Q: What surface does this 93-residue minibinder cover? Its target is an AraC/XylS-type helix-turn-helix protein from Enterobacterales.

Target: MHRPTNIYSSVIEDLIVWIEHNLSDDLSIKSVASRAGYSRWFLQRIFKEYMDISLATYIRHRRLEMAKVDIVENRYKILDIAIKYGYSSQQEFTRVFKRITGYPPAEYRRITLEKKL

Starting binder: SRERERERLLERLREVFRETMREFKEVIRERRREGGGNDRELRRLAVEQIVKAVKQYLRFREAVERGRINEETFERKEREFREAFEERLRELR

Predicted complex (target, then binder):
Amino acid sequence: MHRPTNIYSSVIEDLIVWIEHNLSDDLSIKSVASRAGYSRWFLQRIFKEYMDISLATYIRHRRLEMAKVDIVENRYKILDIAIKYGYSSQQEFTRVFKRITGYPPAEYRRITLEKKL
Amino acid sequence: SRERERERLLERLREVFRETMREFKEVIRERRREGGGNDRELRRLAVEQIVKAVKQYLRFREAVERGRINEETFERKEREFREAFEERLRELR
Repeated sequence: MHRPTNIYSSVIEDLIVWIEHNLSDDLSIKSVASRAGYSRWFLQRIFKEYMDISLATYIRHRRLEMAKVDIVENRYKILDIAIKYGYSSQQEFTRVFKRITGYPPAEYRRITLEKKL
Repeated sequence: SRERERERLLERLREVFRETMREFKEVIRERRREGGGNDRELRRLAVEQIVKAVKQYLRFREAVERGRINEETFERKEREFREAFEERLRELR
């Protein structure tokens, strides 16, 4: 029997909802743990036990998915999108984005806009 | 429109999601025991499938929270969620 799952599942479920509404805000582990009312260590532990992926991995993946949406809408410069989702530079954003999606952000934008036409 | 019906449906949805997450974890553990040698690819695929399931859950949850779903519609969407989930499990197996 998974005691952590039974006791803390509602906490993690509510946290996921909150994260989804705040993807462009400060989502450092310290800030997230403070919001949830737990230590950083404990929150990361129960999150991984429930989700089978780390809190940091979840946040990173979700931010990249939202960045893909912003890229396709073609309303913002790549740099502004990187800043919006907490990257320190366009270079860092490009590296992470390419690793996850297979394309640099500008190329991703170009390919998806060609398909819309 | 009734607050109590909405709360009941949200609790049912949470239980469905908990069950699906438990099954994901079991399948991933089984794959790690069988293969052992392709942990990076299994990990990447597992994260992708889990995030897809969470997104589907959150959209379903939003529809319930906004009062757009009665019990009949909920049961149909639950079947659709479970069918999509089984497809994701087959990709992991």

A: The binder's first two helices lie across a mostly helical patch, with I16, V17, Y50, M51, I53 and Y58 of the target offering nonpolar surface, and E13, D14 and R62 bringing charge. All structures and outcomes here come from model predictions, and none from experiment. Each step mutates the binder and is compared with the parent, the best design so far.

Q: In helix 1, R18 hydrogen-bonds to the target's S9 and S10, forms a salt bridge with E13 and rests on Y50, while I28 grazes target D52. What's the likely effect of R18L with I28V?

A: Likely a loss in binding. The variant can't be placed reliably on the target. Leucine cannot make arginine's polar contacts, though the two mutations aren't separated here.

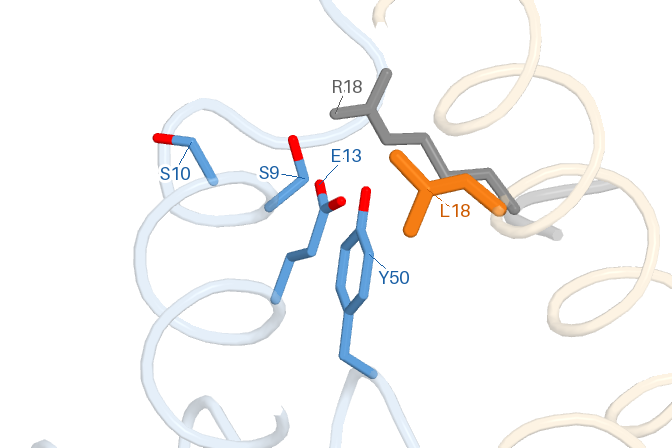
R18L near target S9, S10, E13 and Y50, with the old side chain gray, the new one orange and target residues blue. Only one of the repeated predictions is pictured each time, with dashes for its possible hydrogen bonds; the text follows the consensus of the predictions, so the two can differ.

Q: How's binding affected by R18Y alone, at that same site beside the target's serines and E13?

A: Negatively, by prediction, and the pose is uncertain. Tyrosine can hydrogen-bond, but a rigid, neutral ring probably substitutes poorly for a flexible cation.

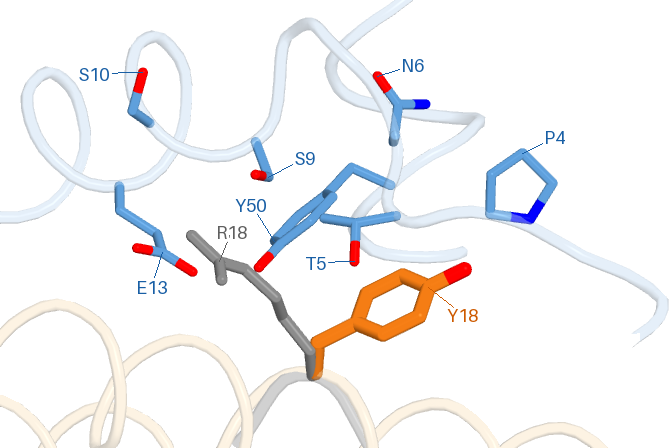
R18Y with target S9, S10, E13 and Y50.

Q: Should R18Q be avoided? It puts an amide in place of the group that pairs with target E13.

A: Yes, predicted binding drops, with no dependable pose. Glutamine is polar and flexible, but may lack the reach and charge needed.

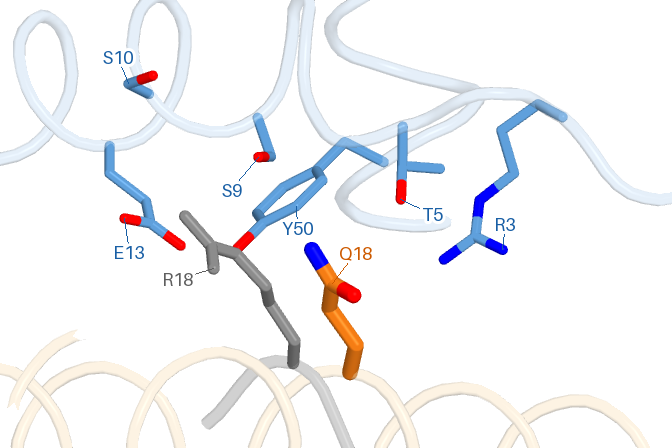
R18Q beside target S9, S10, E13 and Y50.

Q: Does R18K, another cation at the E13 salt bridge, leave the target bound more firmly than the parent does?

A: No, less firmly in the prediction, and again no clear pose emerges. Charge alone seems insufficient: arginine's longer side chain and broad guanidinium group may be what spans the target's serines and E13.

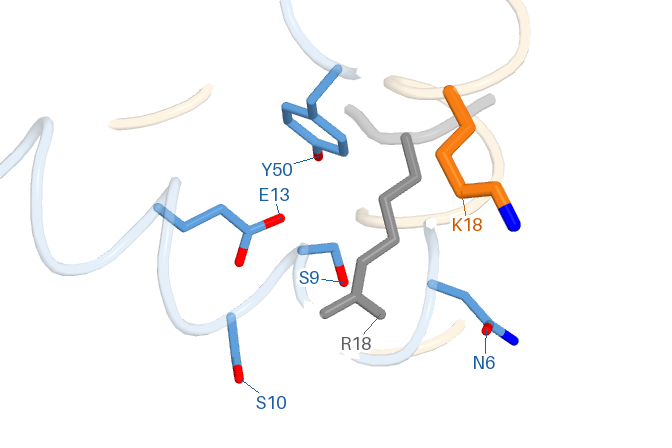
R18K alongside target S9, S10, E13 and Y50.

Q: K55, in helix 2, forms a salt bridge with target E65 but also lies against the like-charged R62. Would you expect K55W to destabilise the complex?

A: No, the complex is likely stabilised, and this becomes the parent. W55 packs on the target's R62 and M66. Removing the repulsion and laying a ring against arginine plausibly outweigh the lost salt bridge. Elsewhere, binder F17 and Y57 reach target I16 and binder K25 bonds to the Y50 backbone, while R18 leaves Y50.

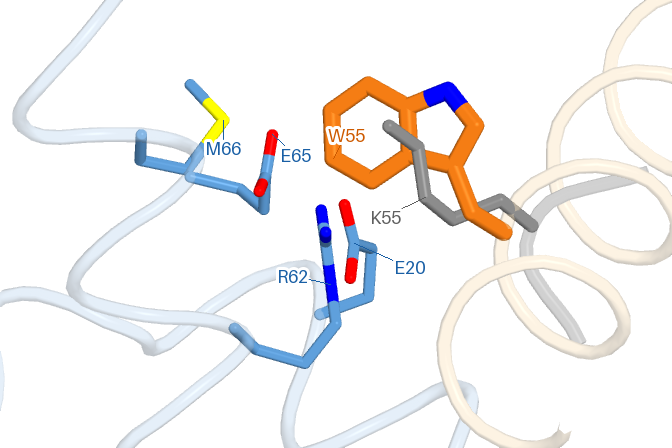
K55W among target E20, R62, E65 and M66.

Q: In this parent, R61 of helix 2 rests on target V17. Estimate whether R61F improves, impairs or maintains binding.

A: It likely impairs it. F61 finds no lasting contact, and the binder's R14 and R18 lose their links to target E13 and S10, respectively. A nonpolar ring may suit valine, but probably not the acidic surface beside it.

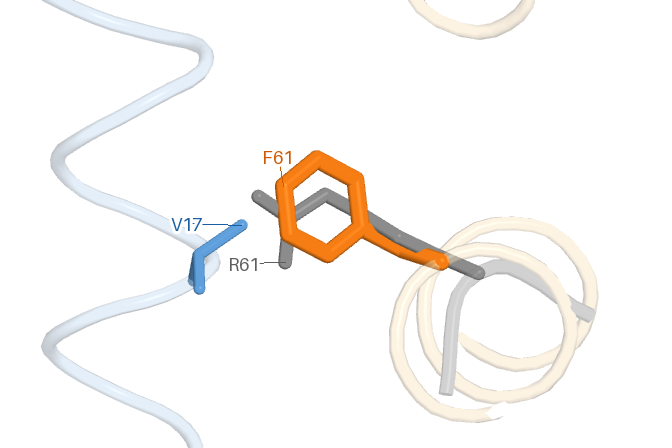
R61F and target V17.

Q: R18 now bonds to the target's S10 and E13, while R22, a turn along helix 1, has no regular partner. What's the likely effect of R18D with R22Q?

A: Likely a large loss in binding, with no trustworthy pose. Aspartate would face E13 with the same charge, a plausible cause, though R22Q may contribute.

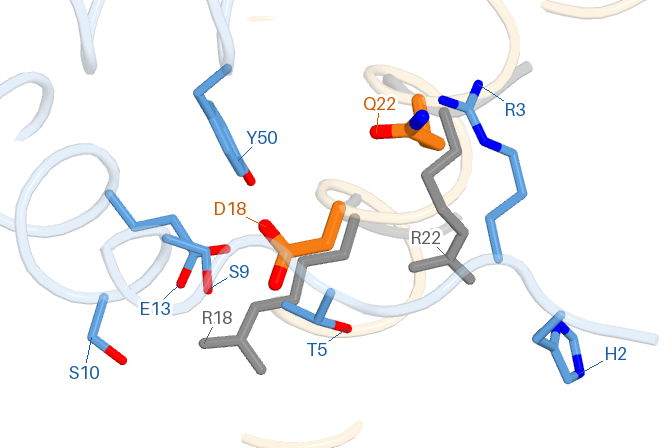
R18D and R22Q overlaid on the parent's pose, near target S9, S10, E13 and Y50.

Q: Binder F17 sits against target I16 and Y50, and R32, further along helix 1, forms a salt bridge with target D52. How's binding affected by F17V with R32M?

A: Very negatively, the prediction says, and the binder's placement is unresolved. Valine could leave a hollow where the ring was, and methionine gives up the charge pair. Either could be responsible.

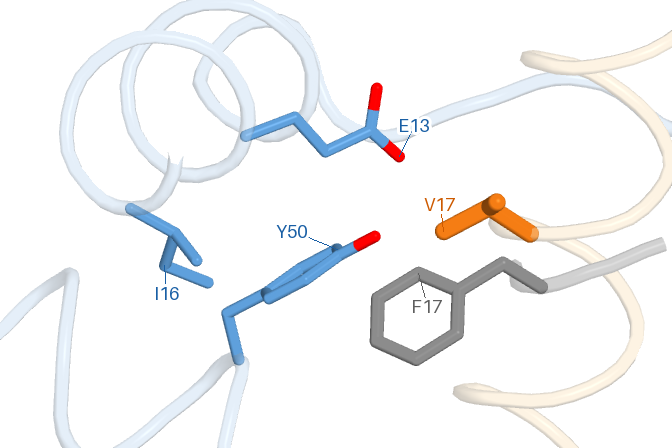
F17V with target E13, I16 and Y50.

Q: V54, in helix 2, touches target Y58. Should V54A be avoided?

A: No, it greatly boosts predicted binding, and the parent now carries both K55W and V54A. A54 still touches Y58. Binder M21 gains contact with target Y50, I50 with M51, and R18 with S9, although the R14 bridge to E13 and the R18 bond to S10 go. Alanine favors helices, and its small size may let the surfaces settle closer.

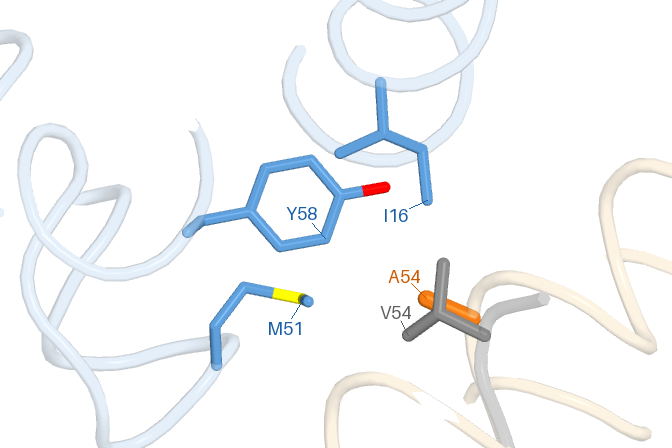
V54A near target I16, M51 and Y58.

Q: Binder F17 now nestles among target I16, Y50 and M51, and R18 touches S9 and pairs with E13. I'm curious whether F17Y with R18F holds the target more firmly than the parent does.

A: No, far less firmly in the model, which finds no convincing pose. Losing R18 fits the earlier steps, and a hydroxyl at position 17 may be awkward in nonpolar surroundings, but their shares are unknown.

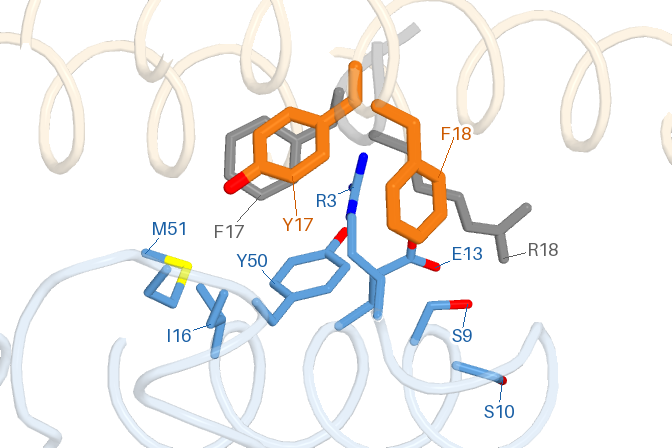
F17Y and R18F with target S9, E13, I16, Y50 and M51.

Q: K25, in helix 1, bonds to the backbone of target E49 and Y50 and lies against Y50 and D52. R61 bonds to the target's E13 backbone, pairs with D14 and touches V17. Would you expect K25V with R61N to destabilise the complex?

A: Yes, it is likely destabilised a great deal, and no reliable pose remains. Both mutations swap long cations for short neutral residues, probably loosening polar anchors on both sides of the patch.

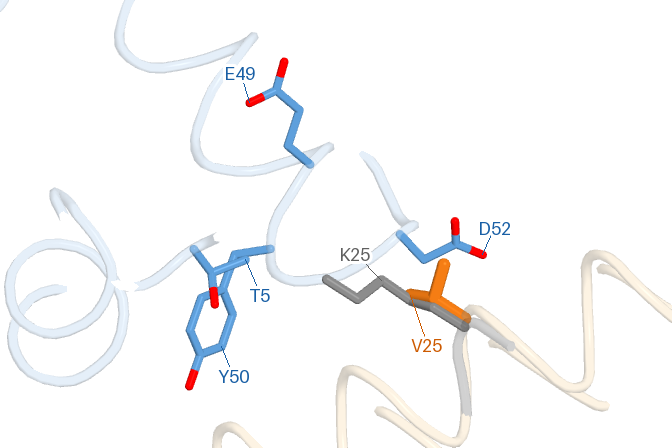
K25V overlaid on the parent's pose, beside target E49, Y50 and D52.

Q: With R61 engaging target E13 and D14 as well as V17 in this parent, estimate what R61F alone does to binding.

A: It likely impairs it severely. F61 keeps only the V17 contact, and binder K25 loses its bond to the target's Y50 backbone. The penalty exceeds the earlier one, perhaps because arginine now has more polar contacts to lose.

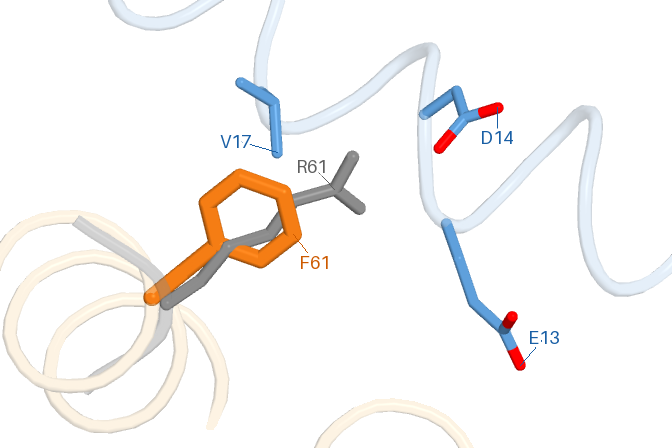
R61F facing target E13, D14 and V17.

Q: Y57, in helix 2, hydrogen-bonds to the target's E13 backbone and lies against E13 and I16. What's the likely effect of Y57F?

A: Likely a loss in binding. F57 retains only I16. Binder R61 lets go of E13 and D14, and M21 leaves target Y50, although R14 gains a salt bridge with E13 and R18 a bond to S9. The hydroxyl seems to help hold neighboring contacts in position.

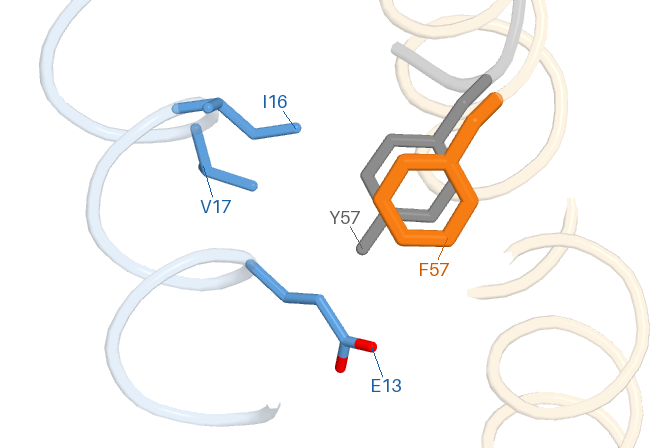
Y57F with target E13, I16 and V17.

Q: V51, also in helix 2, touches target H61. How's binding affected by V51L?

A: It isn't, really, as predicted, so the parent stays. L51 reaches the target's I53 and Y58 as well as H61, but binder V47 loses T57 and H61, and A54 loses Y58. The extra bulk appears only to redistribute the packing.

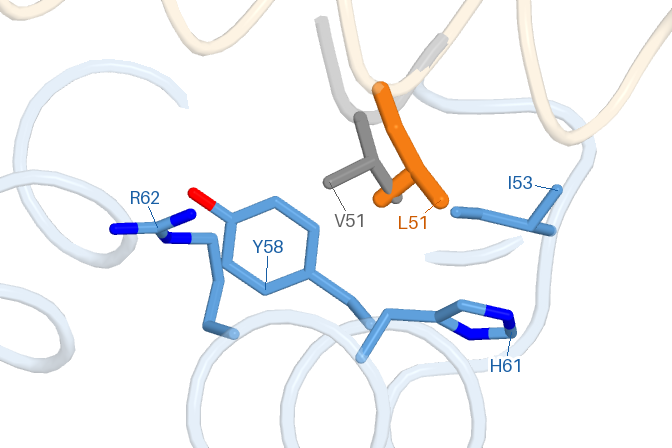
V51L among target I53, Y58, H61 and R62.

Q: Binder F17 lies on target I16, Y50 and M51, and I28 only brushes D52. Should F17W with I28V be avoided?

A: Yes, modelled binding drops sharply, without a credible pose. Tryptophan may be too large for that space, though I28V is never tested alone and can't be excused.

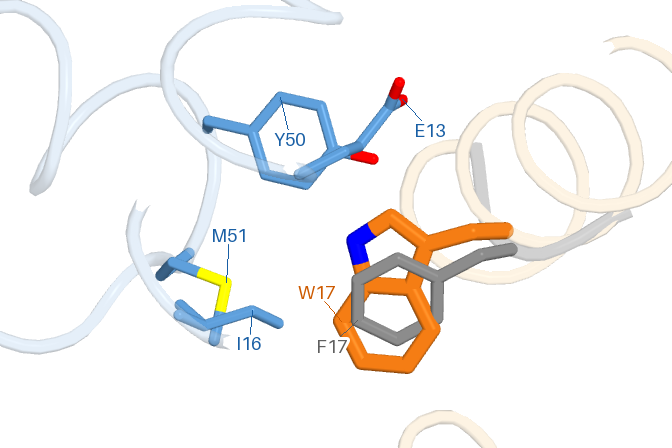
F17W overlaid on the parent's pose, near target E13, I16, Y50 and M51.

Q: Neither R68, in a binder loop, nor F85, in helix 3, keeps in contact with the target. Does R68E with F85N leave the target bound more firmly than the parent does?

A: Yes, more firmly by prediction, so both are kept. Neither new residue makes a lasting contact, and binder K25 loses its bond to the target's Y50 backbone. The contacts don't explain the gain, and neither mutation can be credited alone.

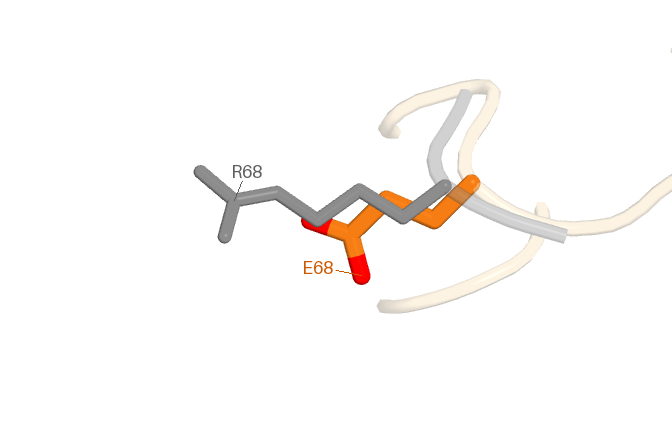
R68E, with no target residue near enough to be drawn.

Q: Which design is best overall?

A: The one with V54A, K55W, R68E and F85N. It is predicted to bind far better than the start, with a confidently modelled interface in which W55 lies against target E20 and R62.

Final binder: SRERERERLLERLREVFRETMREFKEVIRERRREGGGNDRELRRLAVEQIVKAAWQYLRFREAVERGEINEETFERKEREFREANEERLRELR

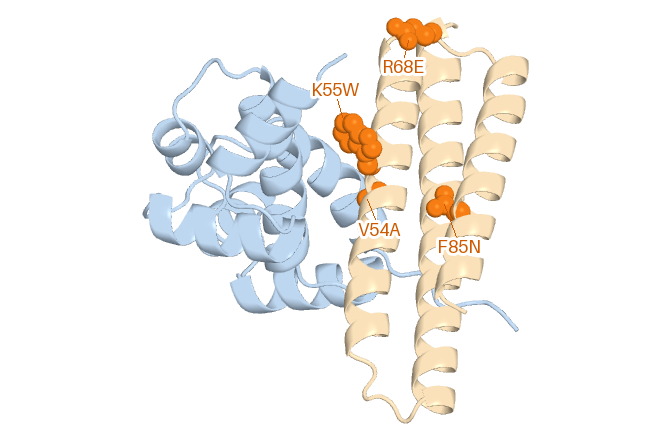
The final complex, with the target pale blue, the binder pale orange and the mutated side chains as orange spheres.

Q: What does this target want from a binder?

A: The predictions favor a nonpolar center bordered by long polar side chains. Binder F17, M21, V47, I50 and L58 cover the target's hydrophobic patch, though of these only F17 is varied, and never alone. They favor a small residue at binder position 54 against target Y58, and tryptophan over lysine at 55 beside target R62, while 51 accepts valine or leucine.

On the target's acidic side, they favor binder R18 facing E13, R61 facing D14, and the Y57 hydroxyl on the E13 backbone. Binder R14 also pairs with D14, and K25 holds the target's E49 backbone across the patch. They argue against replacing R18, even with lysine, putting phenylalanine at 57 or 61 and, less certainly, changing F17 or shortening K25.